# Nanobody changes at the interface with a Planctomycetales transport-associated protein

The target is a transport-associated protein from Planctomycetales, possibly a single domain of it.

Target sequence: MEALAPACALVDHVHGLLSQSPHIAPRDLQVIADEGAVRLHGTVGSFFQKQMAQELLRRVDGVERIENLLQVNW

Starting nanobody binder, numbered sequentially along the chain: EVQLVESGGGLVQPGGSLRLSCAASGYTVSTNINGWYRQAPGKGREFVAAINKDGRTEYADSVKGRFTISRDNSKNTVYLQMNSLRAEDTAVYYCAAQLLGGDYGDYWGQGTQVTVSS

All structures and binding outcomes here come from computer prediction rather than laboratory measurement.

## Round 1: N52S

N52S shortens a binder CDR2 residue that packs against target W74 and hydrogen-bonds to its backbone. The takeaway is that predicted binding holds steady, so the starting design remains the running best. Serine keeps the packing but loses the hydrogen bond, which suggests that this bond is dispensable.

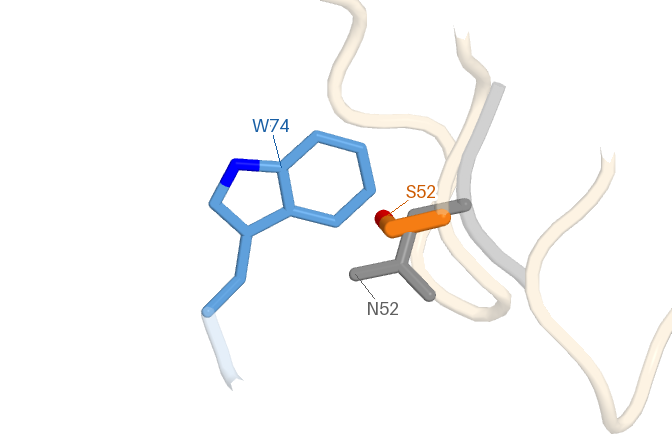
N52S beside target W74, with the old side chain in gray, the new one in orange and the target in blue. Only one of the repeated predictions is pictured each time, with dashes for its possible hydrogen bonds; the discussion ignores those that don't recur across predictions.

## Round 2: D106L

D106L replaces the binder CDR3 aspartate that forms a salt bridge with K50 on a target helix. In its presence, predicted binding appears greatly diminished, and the change is dropped. The variant cannot be placed reliably on the target. Leucine is similar in shape but uncharged, so loss of the charge pair is the likely cause.

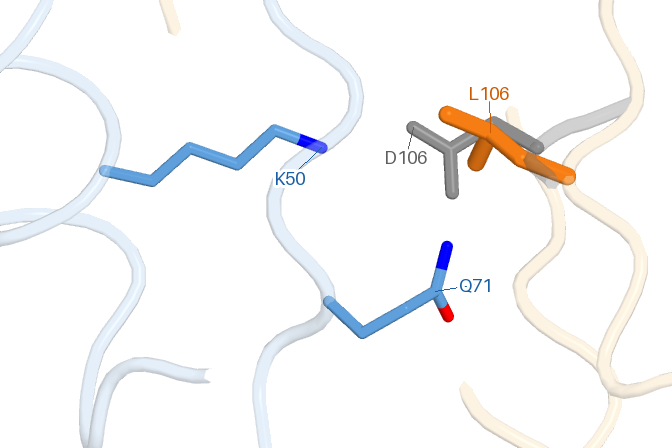
D106L laid onto the earlier pose, with target K50 and Q71.

## Round 3: A50Y, E58F and Y104H

In the binder's CDR2, A50 rests against target F47 and W74, while E58 contacts target S46, F47 and W74 and hydrogen-bonds to the backbone of F47 and F48. Binder Y104, in CDR3, lies against target Q71. Together, A50Y, E58F and Y104H sharply weaken modelled binding and are discarded. No dependable complex emerges. Phenylalanine cannot make the glutamate's hydrogen bonds, and tyrosine may crowd the target's rings, but the effects cannot be separated.

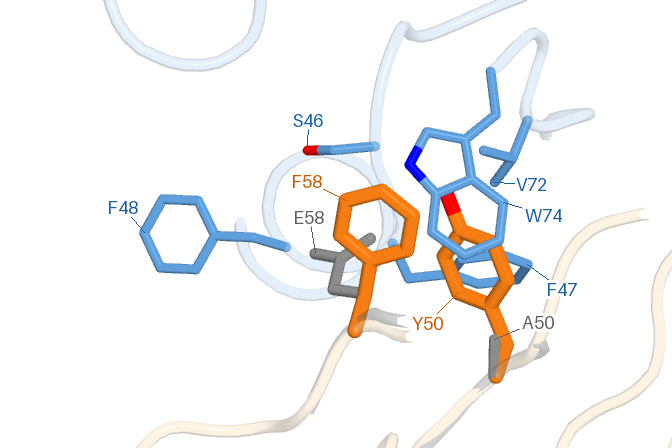
E58F and A50Y laid onto the earlier pose, with target S46, F47, F48 and W74.

## Round 4: Q98W

Q98W alters a binder CDR3 glutamine that packs against target Q71 and hydrogen-bonds to both Q71 and the backbone of V72. In silico, it should lower affinity substantially, and it is not kept. The binding geometry becomes uncertain. A rigid indole probably cannot reproduce the way the slender amide meets this target loop.

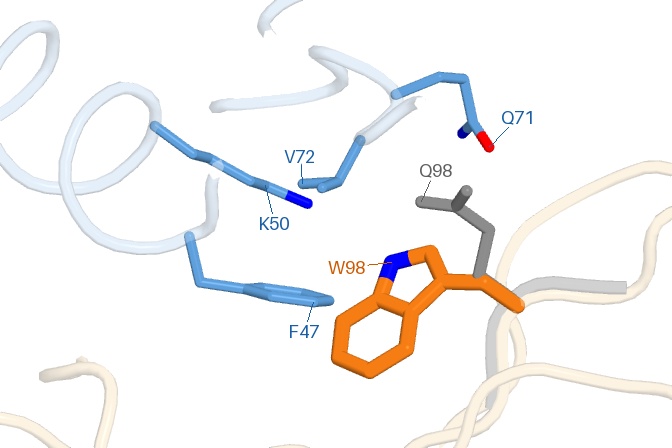
Q98W laid onto the earlier pose, with target F47, K50, Q71 and V72.

## Round 5: Q98H

Q98H puts a smaller, polar ring in place of the same binder glutamine, the partner of target Q71 and V72. Against the running best, its predicted binding is judged far worse, and glutamine stays. Again the model finds no convincing arrangement. Histidine can form hydrogen bonds, so the position seems to need glutamine's reach and geometry as well as polarity.

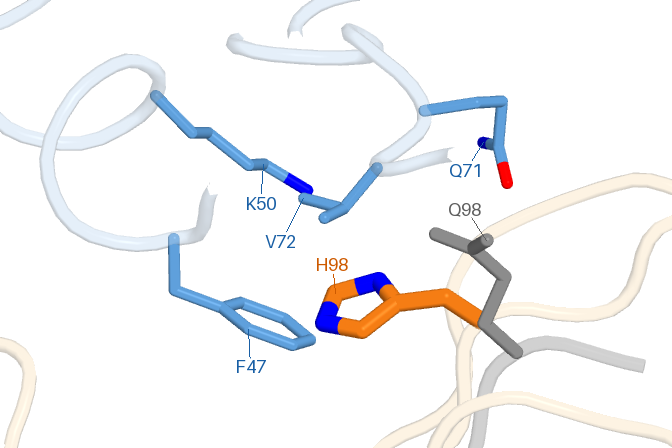
Q98H with target F47, K50, Q71 and V72.

## Round 6: A50V, N52L and D106L

A50V and N52L add hydrophobic bulk where binder A50 meets target F47 and W74 and binder N52 meets W74. D106L removes the partner of target K50. The upshot is that computed binding deteriorates markedly, and none is retained. The pose is unresolved. D106L alone causes a large loss, so this round says little about the other changes.

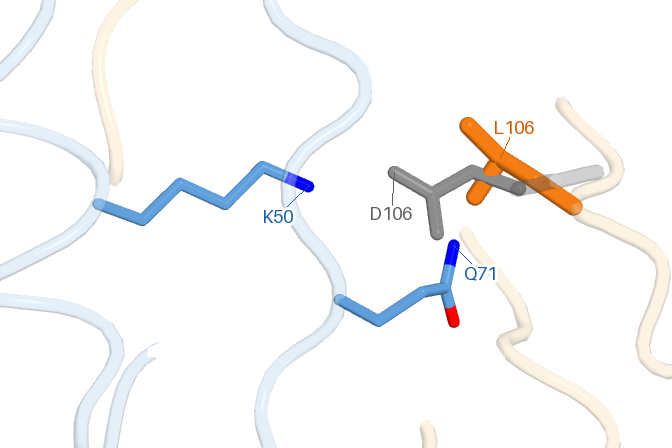
D106L laid onto the earlier pose, with target K50 and Q71.

## Round 7: A50K, Q98I and Y104F

A50K introduces a long cation where the binder touches target F47 and W74. Q98I removes the amide that bonds to target Q71 and V72, and Y104F takes the hydroxyl off a ring lying against Q71. With these changes, predicted binding appears much diminished, and the set is rejected. No reliable contacts can be read. The loss agrees with the earlier replacements of binder Q98, although lysine could also fit poorly.

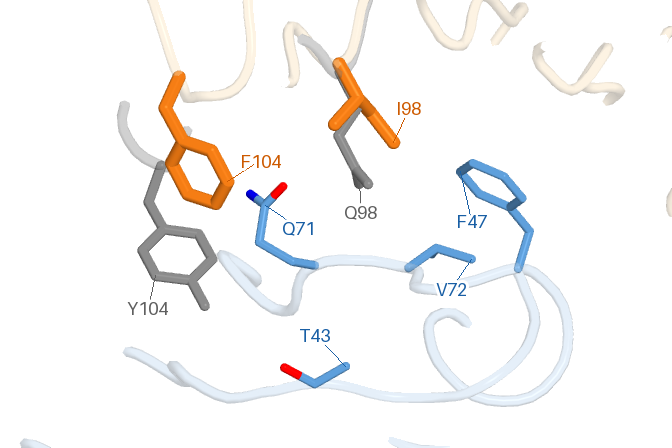
Q98I and Y104F laid onto the earlier pose, with target T43, F47, Q71 and V72.

## Round 8: E58D

E58D keeps the charge but shortens the binder side chain that contacts target S46, F47 and W74 and bonds to the backbone of F47 and F48. It weakens modelled binding and is set aside. The variant's placement is doubtful. Aspartate may fall short of the backbone NH groups at the start of the target helix, a natural site for a carboxylate.

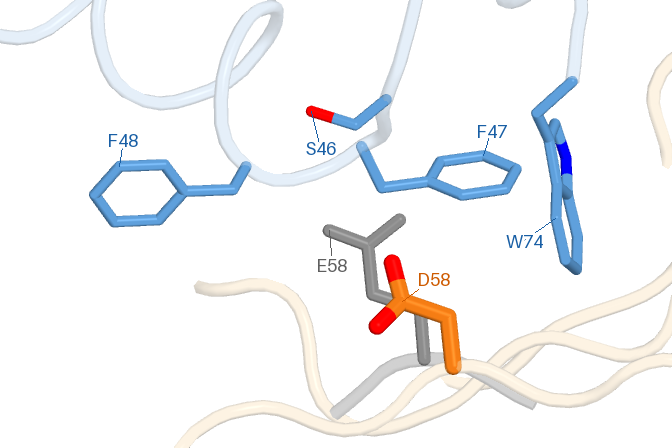
E58D with target S46, F47, F48 and W74.

## Round 9: I33L, E58T and G105Y

Binder I33, in CDR1, packs against target F47, binder E58 bonds to the backbone of F47 and F48, and binder G105, in CDR3, grazes target Q71. In silico, I33L, E58T and G105Y together should lower affinity considerably, so the starting design stands. The complex is poorly defined. Threonine lacks both the length and the charge of glutamate, a plausible cause, though the other changes may contribute.

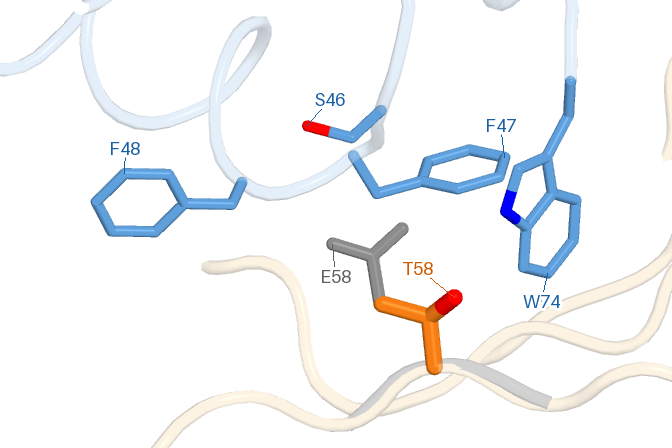
E58T laid onto the earlier pose, with target S46, F47, F48 and W74.

## Round 10: Y104E

Y104E exchanges the binder ring lying against target Q71 for an acidic side chain. The variant's predicted binding is judged better, and it becomes the running best. Glutamate only brushes target Q71 and the strand residue H41, so direct contacts do not explain the gain. This edge of the interface may simply suit a flexible, well-solvated residue.

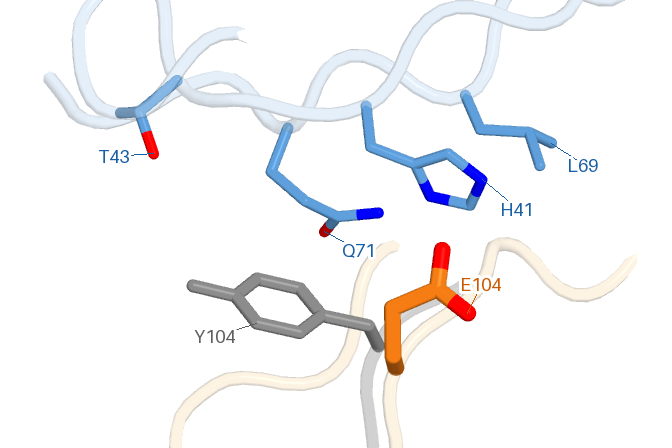
Y104E with target H41, T43, L69 and Q71.

## Round 11: A50F, N52W and G105L

A50F and N52W place rings where binder A50 contacts target F47 and W74 and binder N52 contacts W74. G105L adds a side chain close to target Q71. The result is that predicted binding deteriorates severely, and the Y104E design stays ahead. The model gives no trustworthy pose. Crowding around W74 or lost glycine flexibility could be responsible, but neither is isolated.

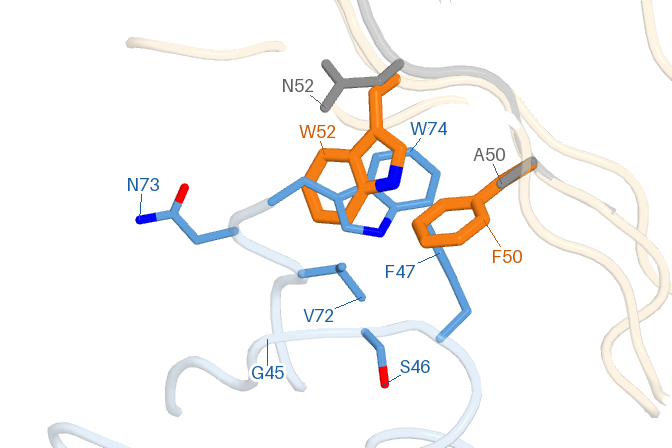
A50F and N52W laid onto the earlier pose, with target S46, F47, V72 and W74.

## Round 12: Q98F

In the running best, binder Q98 packs against target Q71 and V72 and hydrogen-bonds to the V72 backbone. In the presence of Q98F, computed binding appears diminished, and the change is not adopted. Its contacts cannot be assigned with confidence. Phenylalanine has no polar group to offer that backbone, and like the other replacements here it probably fits less well than a flexible amide.

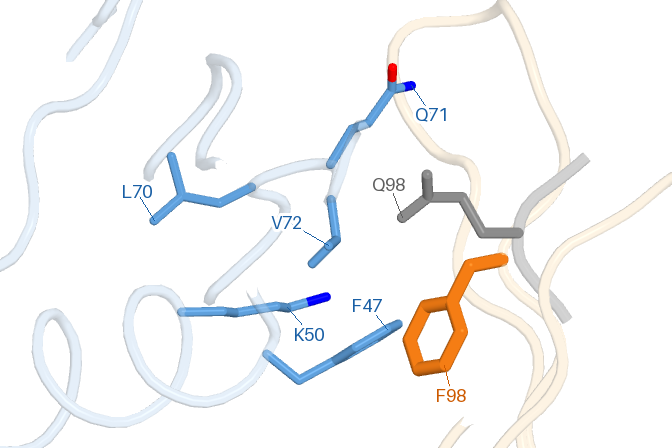
Q98F with target F47, K50, Q71 and V72.

## Round 13: N52I

N52I puts a branched hydrophobe at binder position 52, where asparagine now simply packs against target W74. It greatly weakens predicted binding, and asparagine is retained. No well-supported complex results. Since serine was tolerated earlier, the position seems to favor a small polar residue, perhaps because it lies near the polar backbone at the target's chain end.

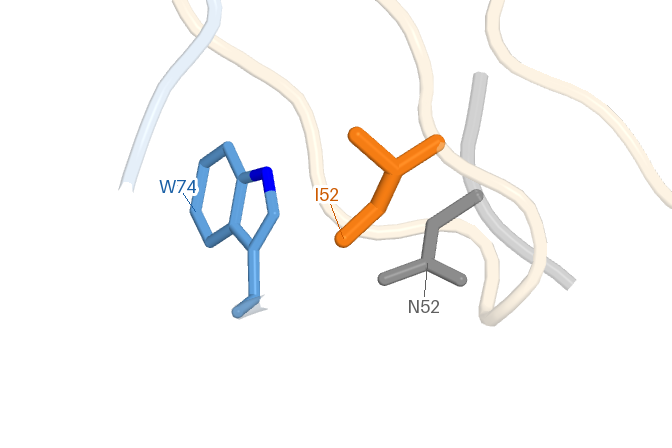
N52I beside target W74.

## Round 14: T57H, L99F and G102H

Binder T57, in CDR2, lightly touches target W74, while binder L99 and G102, in CDR3, have no consistent target contact. In silico, T57H, L99F and G102H together should raise affinity, and all enter the running best.

Binder H57 still only skims target W74, H102 grazes target Q71, and the backbone of F99 hydrogen-bonds to Q71. Elsewhere in the binder, E58 gains a hydrogen bond to W74, and L100 settles against target Q71 and N73. The gain may reflect a better-seated CDR3, but no single change can be credited.

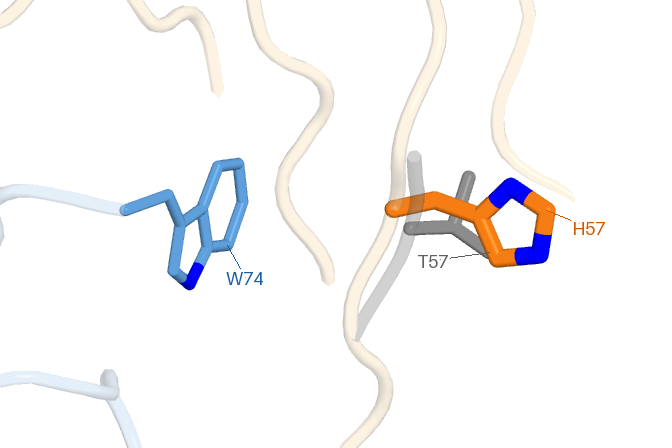
T57H beside target W74.

## Round 15: I33S

I33S puts a small hydroxyl side chain in place of the binder isoleucine, which now packs against both target F47 and W74. Compared with the running best, its modelled binding is judged better, and it is carried forward.

Serine gives up that packing and hydrogen-bonds to target W74. Binder N52 regains its bond to the W74 backbone and binder R56 packs against W74, while binder E58 loses its bond to that residue. The smaller side chain probably lets the tryptophan settle more favorably against CDR2.

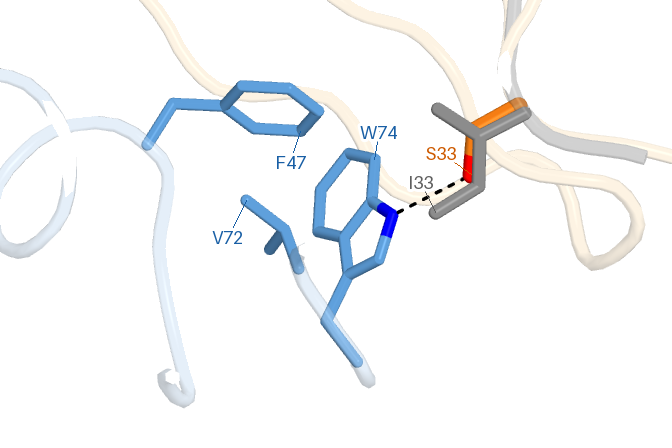
I33S with target F47, V72 and W74.

## Round 16: L100Q

L100Q makes polar the binder CDR3 residue that rests against target Q71 and N73. The takeaway is that predicted binding deteriorates, so leucine stays. Glutamine keeps only a glancing contact with Q71. Although both target residues are polar, leucine apparently covers their nonpolar portions better than an amide does.

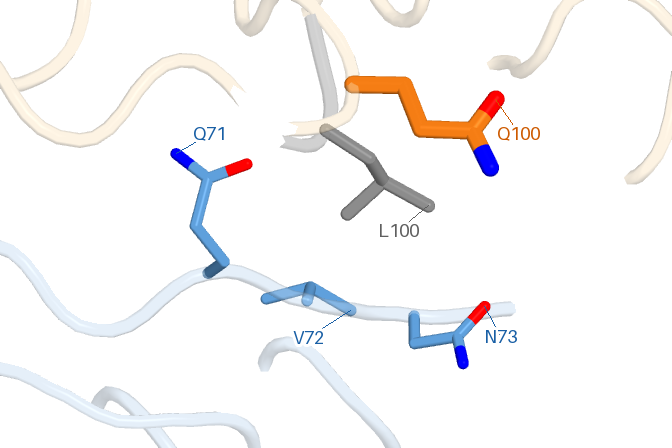
L100Q with target Q71, V72 and N73.

## The final design and what the target favors

The best design overall comes from round 15 and carries I33S, T57H, L99F, G102H and Y104E. Its predicted binding is far better than that of the starting design, although the modelled interface is only moderately confident.

Final sequence: EVQLVESGGGLVQPGGSLRLSCAASGYTVSTNSNGWYRQAPGKGREFVAAINKDGRHEYADSVKGRFTISRDNSKNTVYLQMNSLRAEDTAVYYCAAQFLGHDEGDYWGQGTQVTVSS

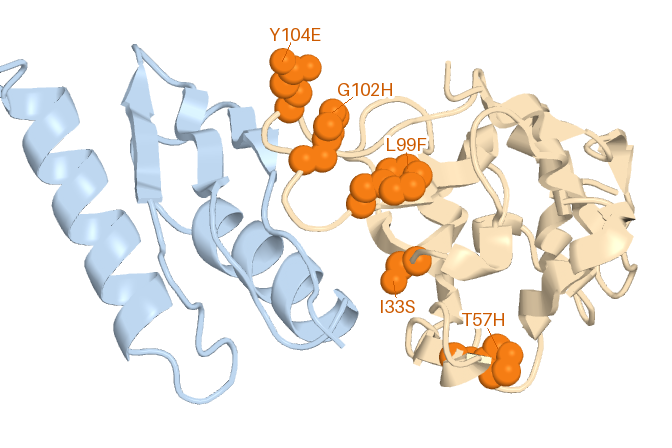
The final complex, with the target in pale blue, the binder in pale orange and side chains that differ from the start as orange spheres.

Along the target helix, the predictions favor a full-length glutamate at binder position 58 for the backbone of target F47 and F48, and aspartate at binder position 106 for target K50. The binder framework adds backbone hydrogen bonds from R45 to target Q54 and from F47 to target Q51, and binder F47 packs against target F47. These framework positions were not varied.

Around target W74, the predictions favor small binder residues: serine at 33, asparagine or serine at 52, and probably alanine at 50, which was changed only in combinations. Binder R56 adds packing and a hydrogen bond to the W74 backbone. Along target Q71 to N73, they favor glutamine at binder position 98 and leucine at 100, supported by backbone hydrogen bonds from binder F99 and G101 to Q71. Glutamate is preferred to tyrosine at binder position 104, on the periphery.

The predictions argue against shortening binder E58, removing the charge of D106, placing rings at 98, making 52 hydrophobic or swapping L100 for glutamine. Although the target presents aromatic side chains, the modelled gains come with polar contacts and room for W74, and no variant that adds bulk at binder position 50 or 52 improves on the running best.